The starting design was a nanobody modelled against an RRM domain-containing protein, lying across a largely helical surface and touching it with all three CDRs and several framework residues.

Target sequence: MRSSAEVRLLVRNIAKGVSSTEIAELFAPFGCDPERIALPRDRRTRRRKGIAYVIVANGRLAAAAIEALQHAVLAEKTVTVEIADERPPKPPRGRRFSAPR

Starting nanobody: QVQLVESGGGLVQAGGSLRLSCAASGINFIIKFMGWYRQAPGKERELVAGIIIEYDRTYYADSVKGRFTISRDNAKNTVYLQMNSLKPEDTAVYYCAAVIYDNDTELYWGQGTQVTVSS

Modelled complex:
Amino acid sequence: MRSSAEVRLLVRNIAKGVSSTEIAELFAPFGCDPERIALPRDRRTRRRKGIAYVIVANGRLAAAAIEALQHAVLAEKTVTVEIADERPPKPPRGRRFSAPR
Amino acid sequence: QVQLVESGGGLVQAGGSLRLSCAASGINFIIKFMGWYRQAPGKERELVAGIIIEYDRTYYADSVKGRFTISRDNAKNTVYLQMNSLKPEDTAVYYCAAVIYDNDTELYWGQGTQVTVSS
């Protein structure tokens, strides 16, 4: 269902010690899915990229989060919030044949 | 429908104090987030202080830490911003904003109140 579909937010300038729980608490008023917060790492250095992805239920909540949390301070760093690239996530590489589910 | 009304702005000397109030009025609503924002001429609006109601967690801009305190009076649906040790660079229109659930979750903004700090 795409019309009132979930929106993926990109949060930048995340301090390296920030947990997914802290991000979930900050975005809770906007109905974020706490189980789908991503904190990606650089494959070479294994360090956090300083960004997070957050899923909210619809575009209205996304707009509210962007407006309300723009330049919020989290763990002494000022974050920015924007709509992430709408392309679908890439599937995991090296998938074996198995019954998916 | 919910309305937010700010009060408490004005003119004050540098080093002085002001207390801003933001009262939410309406029927059958739950405040999930309340924030104070400011905008000086020619600048972007910035979050000054915010509170996540569910976790009683507060957030402050670095420029105001130790000088400003956000607090809430649950009985009156009112949020306050105590502003101490005011500086001329704190001069701005201050806005209250809230994320409110009243059947849907929406972001509401107040009309703003002017704070002017003279040197």
């Amino acid at each position: 269902m795409r019309s009132s579909a979930e929106v993926r937010l990109l949060v930048r300038n995340i301090a390296k010690g920030v947990s997914s729980t802290e991000i979930a608490e900050l975005f809770a008023p906007f109905g974020c899915d706490p189980e789908r917060i991503a904190l990606p790492r650089d494959r070479r250095t294994r360090r956090r990229k300083g960004i997070a992805y957050v899923i909210v239920a619809n575009g209205r909540l996304a707009a509210a989060a962007i407006e309300a949390l723009q330049h919020a301070v989290l763990a002494e760093k000022t974050v920015t919030v924007e709509i992430a690239d709408e392309r679908p996530p890439k599937p995991p590489r090296g998938r074996r044949f198995s019954a998916p589910r | 429908q919910v309305q937010l009304v700010e009060s408490g702005g004005g003119l004050v000397q540098a080093g002085g104090s002001l207390r801003l109030s933001c009262a939410a009025s309406g029927i059958n609503f739950i405040i999930k987030f309340m924030g104070w924002y400011r905008q000086a001429p020619g600048k972007e609006r910035e979050l000054v202080a915010g509170i996540i109601i569910e976790y009683d967690r507060t957030y402050y801009a670095d420029s105001v830490k130790g000088r400003f305190t956000i607090s809430r009076d649950n009985a009156k649906n009112t949020v306050y911003l105590q502003m101490n040790s005011l500086k001329p660079e704190d001069t701005a229109v201050y806005y209250c904003a809230a994320v409110i659930y009243d059947n849907d979750t929406e972001l509401y903004w107040g009309q703003g109140t002017q704070v002017t700090v003279s040197s």

Residues are numbered sequentially along each chain, not by an antibody scheme. All structures were computed, and every verdict on binding is a prediction drawn from a modelled interface, not a measurement.

The binder's Lys32, Phe33, Ile52 and Val99 gathered around target Pro29, while its Ile52 and Tyr59 met target Leu26. On one side, binder Tyr55 and Arg57 engaged target Glu25. On the other, binder Tyr37, Thr105, Leu107 and Trp109 lined the target helix from Leu61 to Ala68.

## Design 1: E54D + V99P + T105S

E54D + V99P + T105S ranked far lower than the starting design, which remained the parent sequence. Binder Val99 had rested against target Pro29 and Phe30, Thr105 had met target Leu61, and Glu54 had only grazed target Ala28. The variant could not be placed reliably. Proline may have distorted the base of CDR3, but its effect was not isolated.

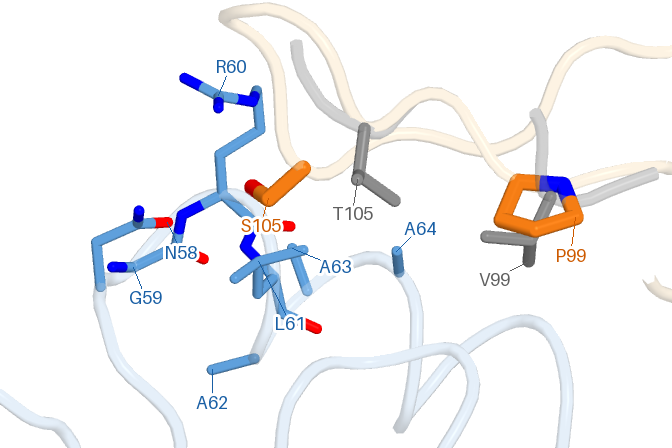
T105S and V99P are overlaid on the earlier pose near target Arg60, Leu61 and Ala64, with old side chains gray, new ones orange and target residues blue. Dashes in these pictures mark polar contacts in a single prediction; the text goes by what most predictions agree on, which may be fewer bonds.

## Design 2: R57N + V99P + D104E

Predicted affinity fell sharply with R57N + V99P + D104E, and no dependable pose emerged. Neutral asparagine could not reproduce binder Arg57's salt bridge to target Glu25, and proline again displaced Val99. Either could have been costly. The part played by binder position 104, where aspartate had just brushed target Arg60, could not be separated from theirs.

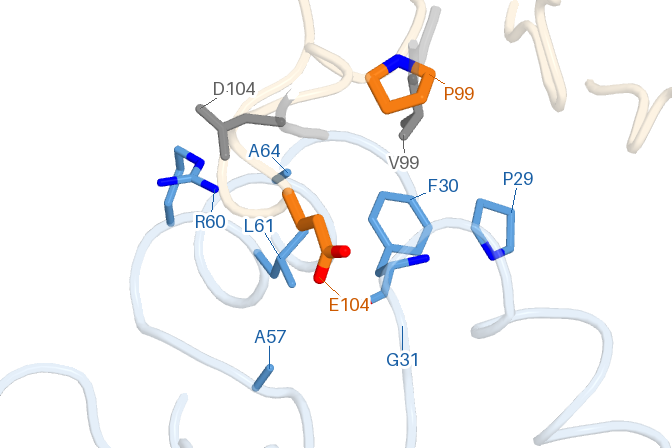
D104E and V99P are laid onto the earlier pose beside target Pro29, Phe30 and Arg60.

## Design 3: K32R + D104G + L107I

K32R + D104G + L107I was predicted to be very harmful. Binder Lys32 had touched target Pro29, and Leu107 had covered target Ala64, Glu67 and Ala68. Isoleucine branches closer to the backbone, arginine has a bulkier tip than lysine, and glycine can loosen a loop. Without a trustworthy pose, the cause stayed open.

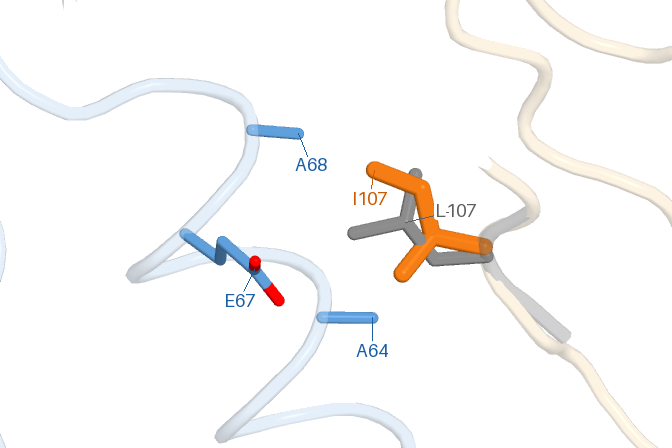
L107I is superimposed on the earlier pose with target Ala64, Glu67 and Ala68.

## Design 4: L107R

With L107R alone, the modelled interaction became much weaker, and the binder had no reliable placement. Target Ala64 and Ala68 offered leucine a small nonpolar surface, which probably could not accommodate a long, charged side chain, even with target Glu67 nearby.

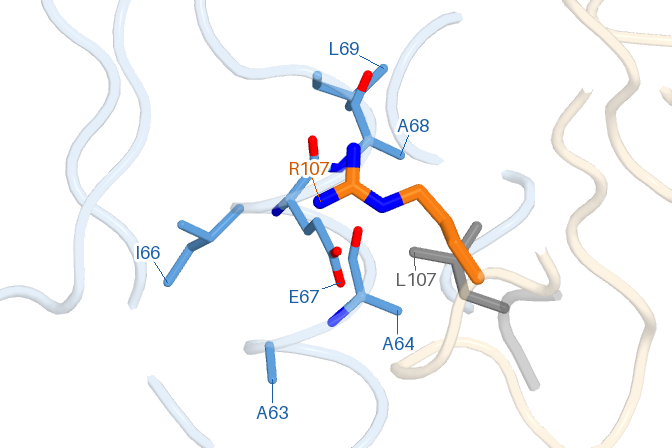
L107R is shown on the earlier pose against target Ala64, Glu67 and Ala68.

## Design 5: K32Q

K32Q ranked far below the parent sequence. Lysine had leaned on target Pro29, whereas glutamine found no lasting partner. Binder Ile52 also lost contact with target Leu26, and binder Trp109 lost its hydrogen bond to target Glu67, suggesting that Lys32 helped seat the wider interface.

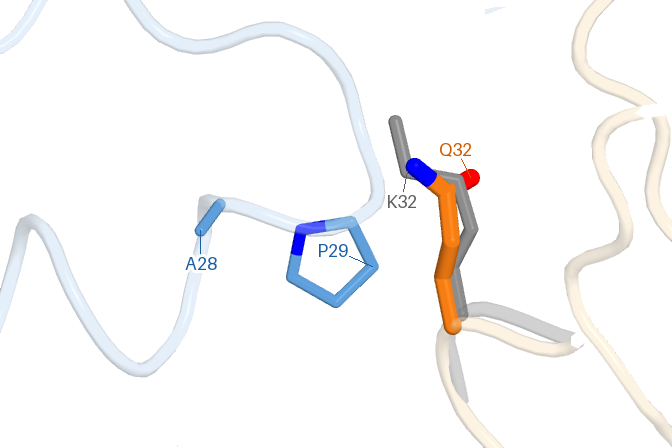
K32Q appears beside target Ala28 and Pro29.

## Design 6: Y59L

Predicted affinity rose with Y59L, and this design became the parent sequence. Leucine lay against target Leu26, as tyrosine had. This nonpolar patch may prefer a side chain without a hydroxyl, although the contacts did not explain the gain. The binder actually gave up hydrogen bonds from Glu44 to target His71 and from Trp109 to target Glu67, along with Leu107's contact with target Ala68.

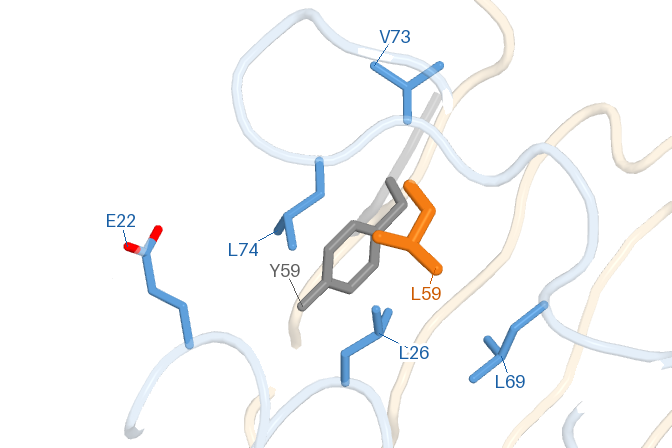
Y59L is shown among target Leu26, Leu69, Val73 and Leu74.

## Design 7: I52N

I52N greatly weakened the modelled interaction relative to the new parent sequence. Isoleucine had spanned target Leu26 and Pro29, while the asparagine variant had no convincing pose. A polar amide would probably shed water there without finding hydrogen bonds in return.

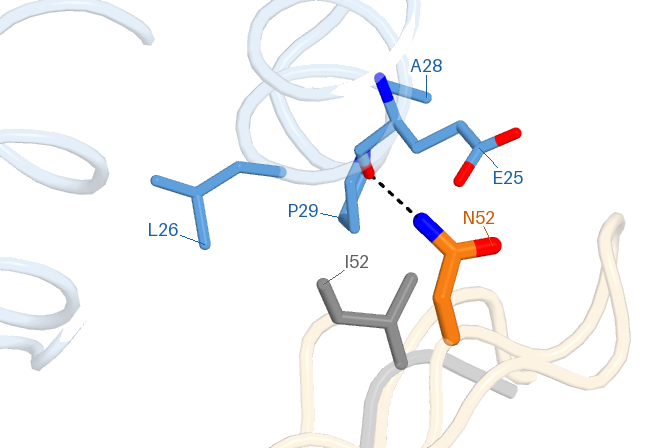
I52N is drawn with target Glu25, Leu26 and Pro29.

## Design 8: I52Y

I52Y also ranked far lower, again with an uncertain placement. Tyrosine offered ample nonpolar surface, but its ring was probably too large for the space beside target Leu26 and Pro29. Together, the two mutations suggested a need for a compact hydrophobic residue.

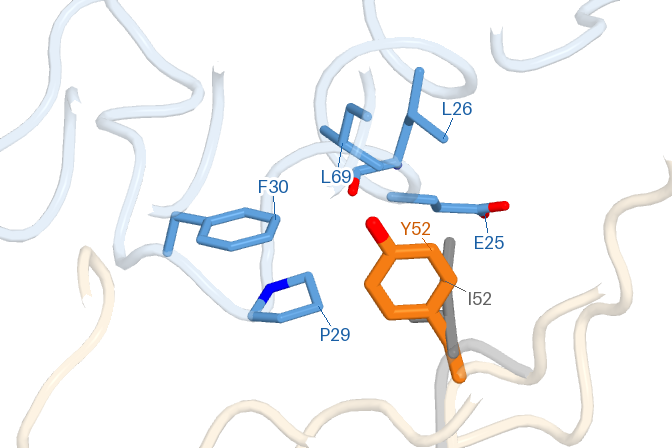
I52Y is overlaid on the earlier pose near target Leu26, Pro29 and Phe30.

## Design 9: Y55R

Y55R brought a steep fall in predicted affinity. Tyrosine had lain against target Glu25, but arginine made only glancing contact and formed no salt bridge despite its opposite charge. Binder Arg57 already paired with that glutamate, so the ring's packing may have been worth more than a second positive charge.

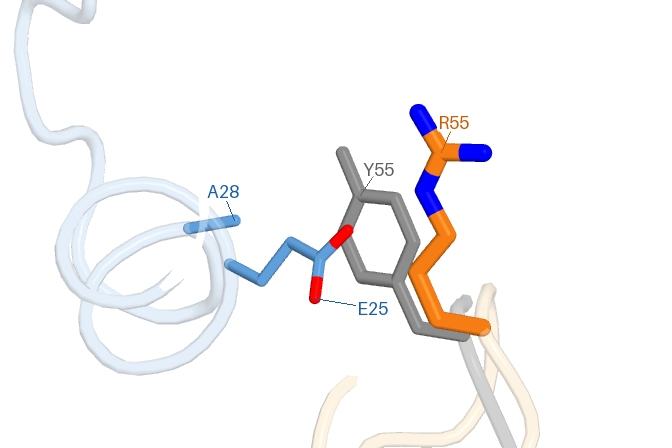
Y55R is shown next to target Glu25 and Ala28.

## Design 10: Y55V + R57K + V99M

The combination Y55V + R57K + V99M was predicted to be strongly harmful. It altered both binder residues that held target Glu25 and lengthened the side chain facing target Pro29 and Phe30. No pose was credible enough to show which mutation mattered.

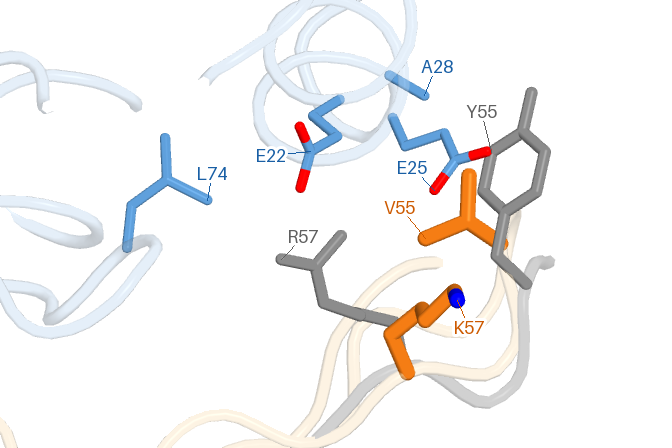
R57K and Y55V are placed on the earlier pose near target Glu22, Glu25 and Ala28.

## Design 11: D104E

D104E ranked higher and joined Y59L in the parent sequence. In the Y59L background, binder Asp104 already formed a salt bridge with target Arg60. Glutamate kept it and also packed against the arginine, plausibly thanks to the reach of its extra methylene. The hydrogen bond from binder Trp109 to target Glu67 returned as well. The same mutation had appeared in design 2, a reminder that a poor combination says little about each member.

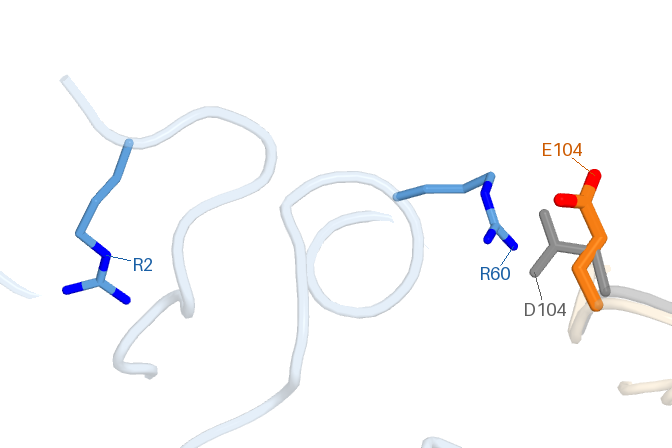
D104E is drawn with target Arg2 and Arg60.

## Design 12: L59F

L59F left predicted affinity about the same, so the parent sequence kept leucine. Phenylalanine retained target Leu26 and reached target Ala72 and Val73, while binder Phe33 gained a contact with target Leu69. The patch evidently had room for a ring, but broader contact did not raise the ranking.

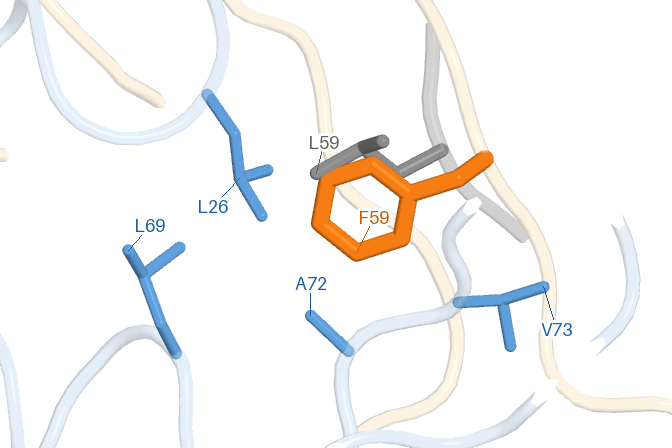
L59F appears among target Leu26, Leu69, Ala72 and Val73.

## Design 13: Y55D

The modelled interaction was far weaker with Y55D, and the complex had no well-defined arrangement. Aspartate removed the ring that had covered target Glu25 and probably added repulsion between two carboxylates.

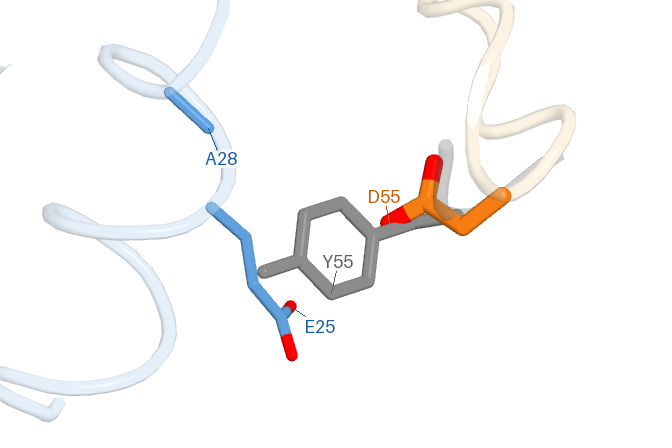
Y55D is shown beside target Glu25 and Ala28.

## Design 14: Y55K

Y55K ranked far lower than the parent sequence. Lysine still lay against target Glu25, though without a salt bridge. Elsewhere, target Arg60 gained a salt bridge to binder Glu106 but lost its packing with binder Glu104 and a backbone hydrogen bond involving binder Thr105. Both signs of charge had now fared poorly at binder position 55, pointing to a preference for the neutral aromatic ring.

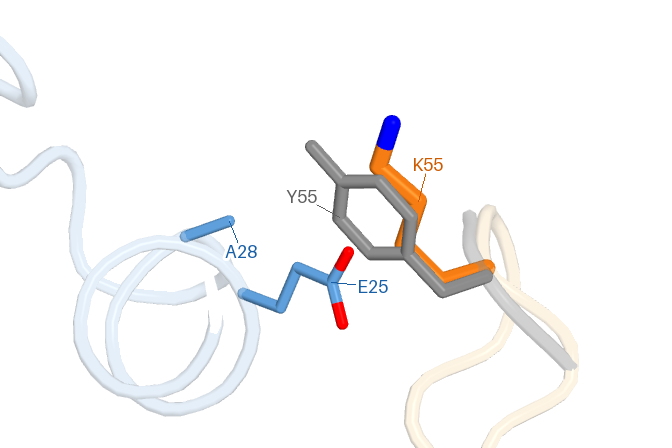
Y55K is drawn near target Glu25 and Ala28.

## Design 15: F33M + L59F + D102N

F33M + L59F + D102N strengthened the modelled interaction, and all three mutations entered the parent sequence. Binder Met33 kept the contact with target Pro29 and added Ala68. Binder Phe59 extended from target Leu26 to Leu69 and Ala72, and its neighbour Tyr60 gained a backbone-to-backbone hydrogen bond with target Val73. Binder position 102 had no persistent target contact before or after. Binder Glu104's packing on target Arg60 and Trp109's hydrogen bond to target Glu67 were lost.

Since L59F alone had been neutral, the gain seemed to need at least one of the other mutations. Flexible methionine may have let the ring settle differently, but a contribution from D102N could not be excluded.

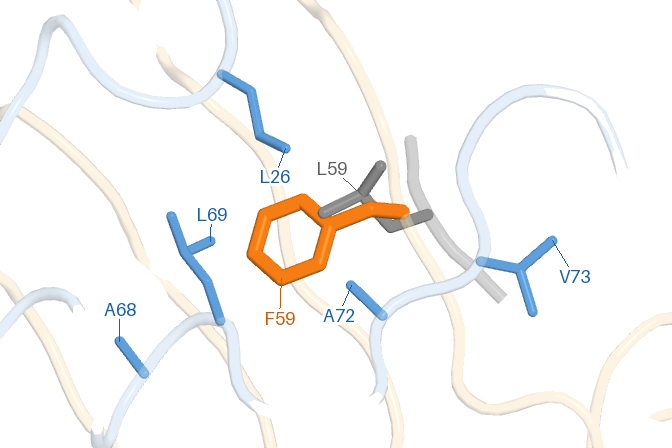
L59F is shown with target Leu26, Ala68, Leu69, Ala72 and Val73.

## Design 16: I52V

I52V was predicted to be harmless, ranking about level with the parent sequence, and was not carried forward. Valine preserved the contacts with target Leu26 and Pro29, while binder Arg57 gained packing against target Glu25 and Leu26. Unlike asparagine or tyrosine, it kept the compact, branched, nonpolar character this site appeared to need.

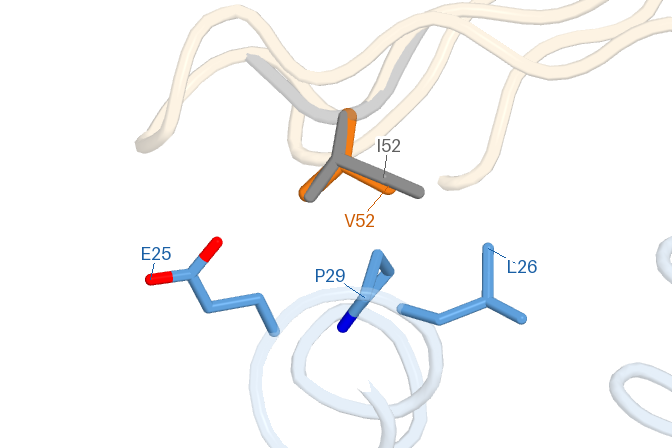
I52V appears beside target Glu25, Leu26 and Pro29.

## The final design

Design 15 was the best overall and ranked far higher than the start, from which it differed by F33M + Y59F + D102N + D104E.

Final sequence: QVQLVESGGGLVQAGGSLRLSCAASGINFIIKMMGWYRQAPGKERELVAGIIIEYDRTFYADSVKGRFTISRDNAKNTVYLQMNSLKPEDTAVYYCAAVIYNNETELYWGQGTQVTVSS

Its interface was predicted with confidence and included framework salt bridges from binder Arg45 to target Glu67 and from binder Lys65 to target Glu76.

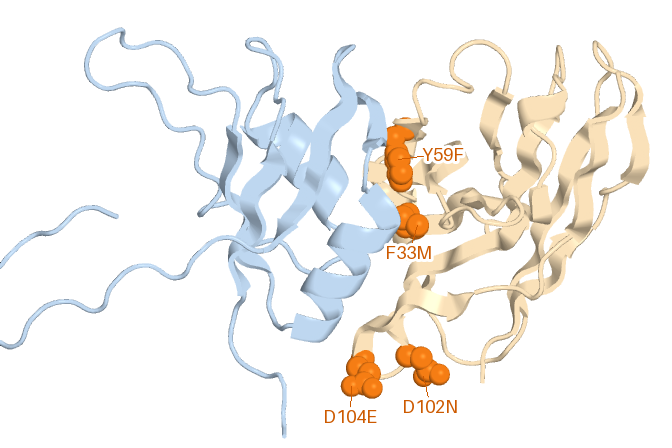
The whole final complex shows the target in pale blue and the binder in pale orange, with side chains that differ from the start as orange spheres.

## What this target wants

The predictions favored close nonpolar packing around target Leu26 and Pro29. On the binder, that meant isoleucine or valine at 52 and leucine or phenylalanine at 59, with Phe59 and Met33 together in the best design. Lys32 was worth keeping beside target Pro29, as was Leu107 against the target helix. Binder Val99 also belonged to this core, though it was only ever mutated alongside other residues.

At the edges, the models favored binder Tyr55 against target Glu25 and binder Glu104 opposite target Arg60. Binder Arg57's salt bridge to Glu25 persisted in the best design, but its value was never isolated.

The binder mutations predicted to be worth avoiding were a charge at 55, a polar or bulky residue at 52, glutamine at 32 and arginine at 107, with proline at 99 also suspect. Overall, the predictions favored side chains that fitted the local surface, and neither an opposite charge nearby nor extra contacts ensured a higher rank.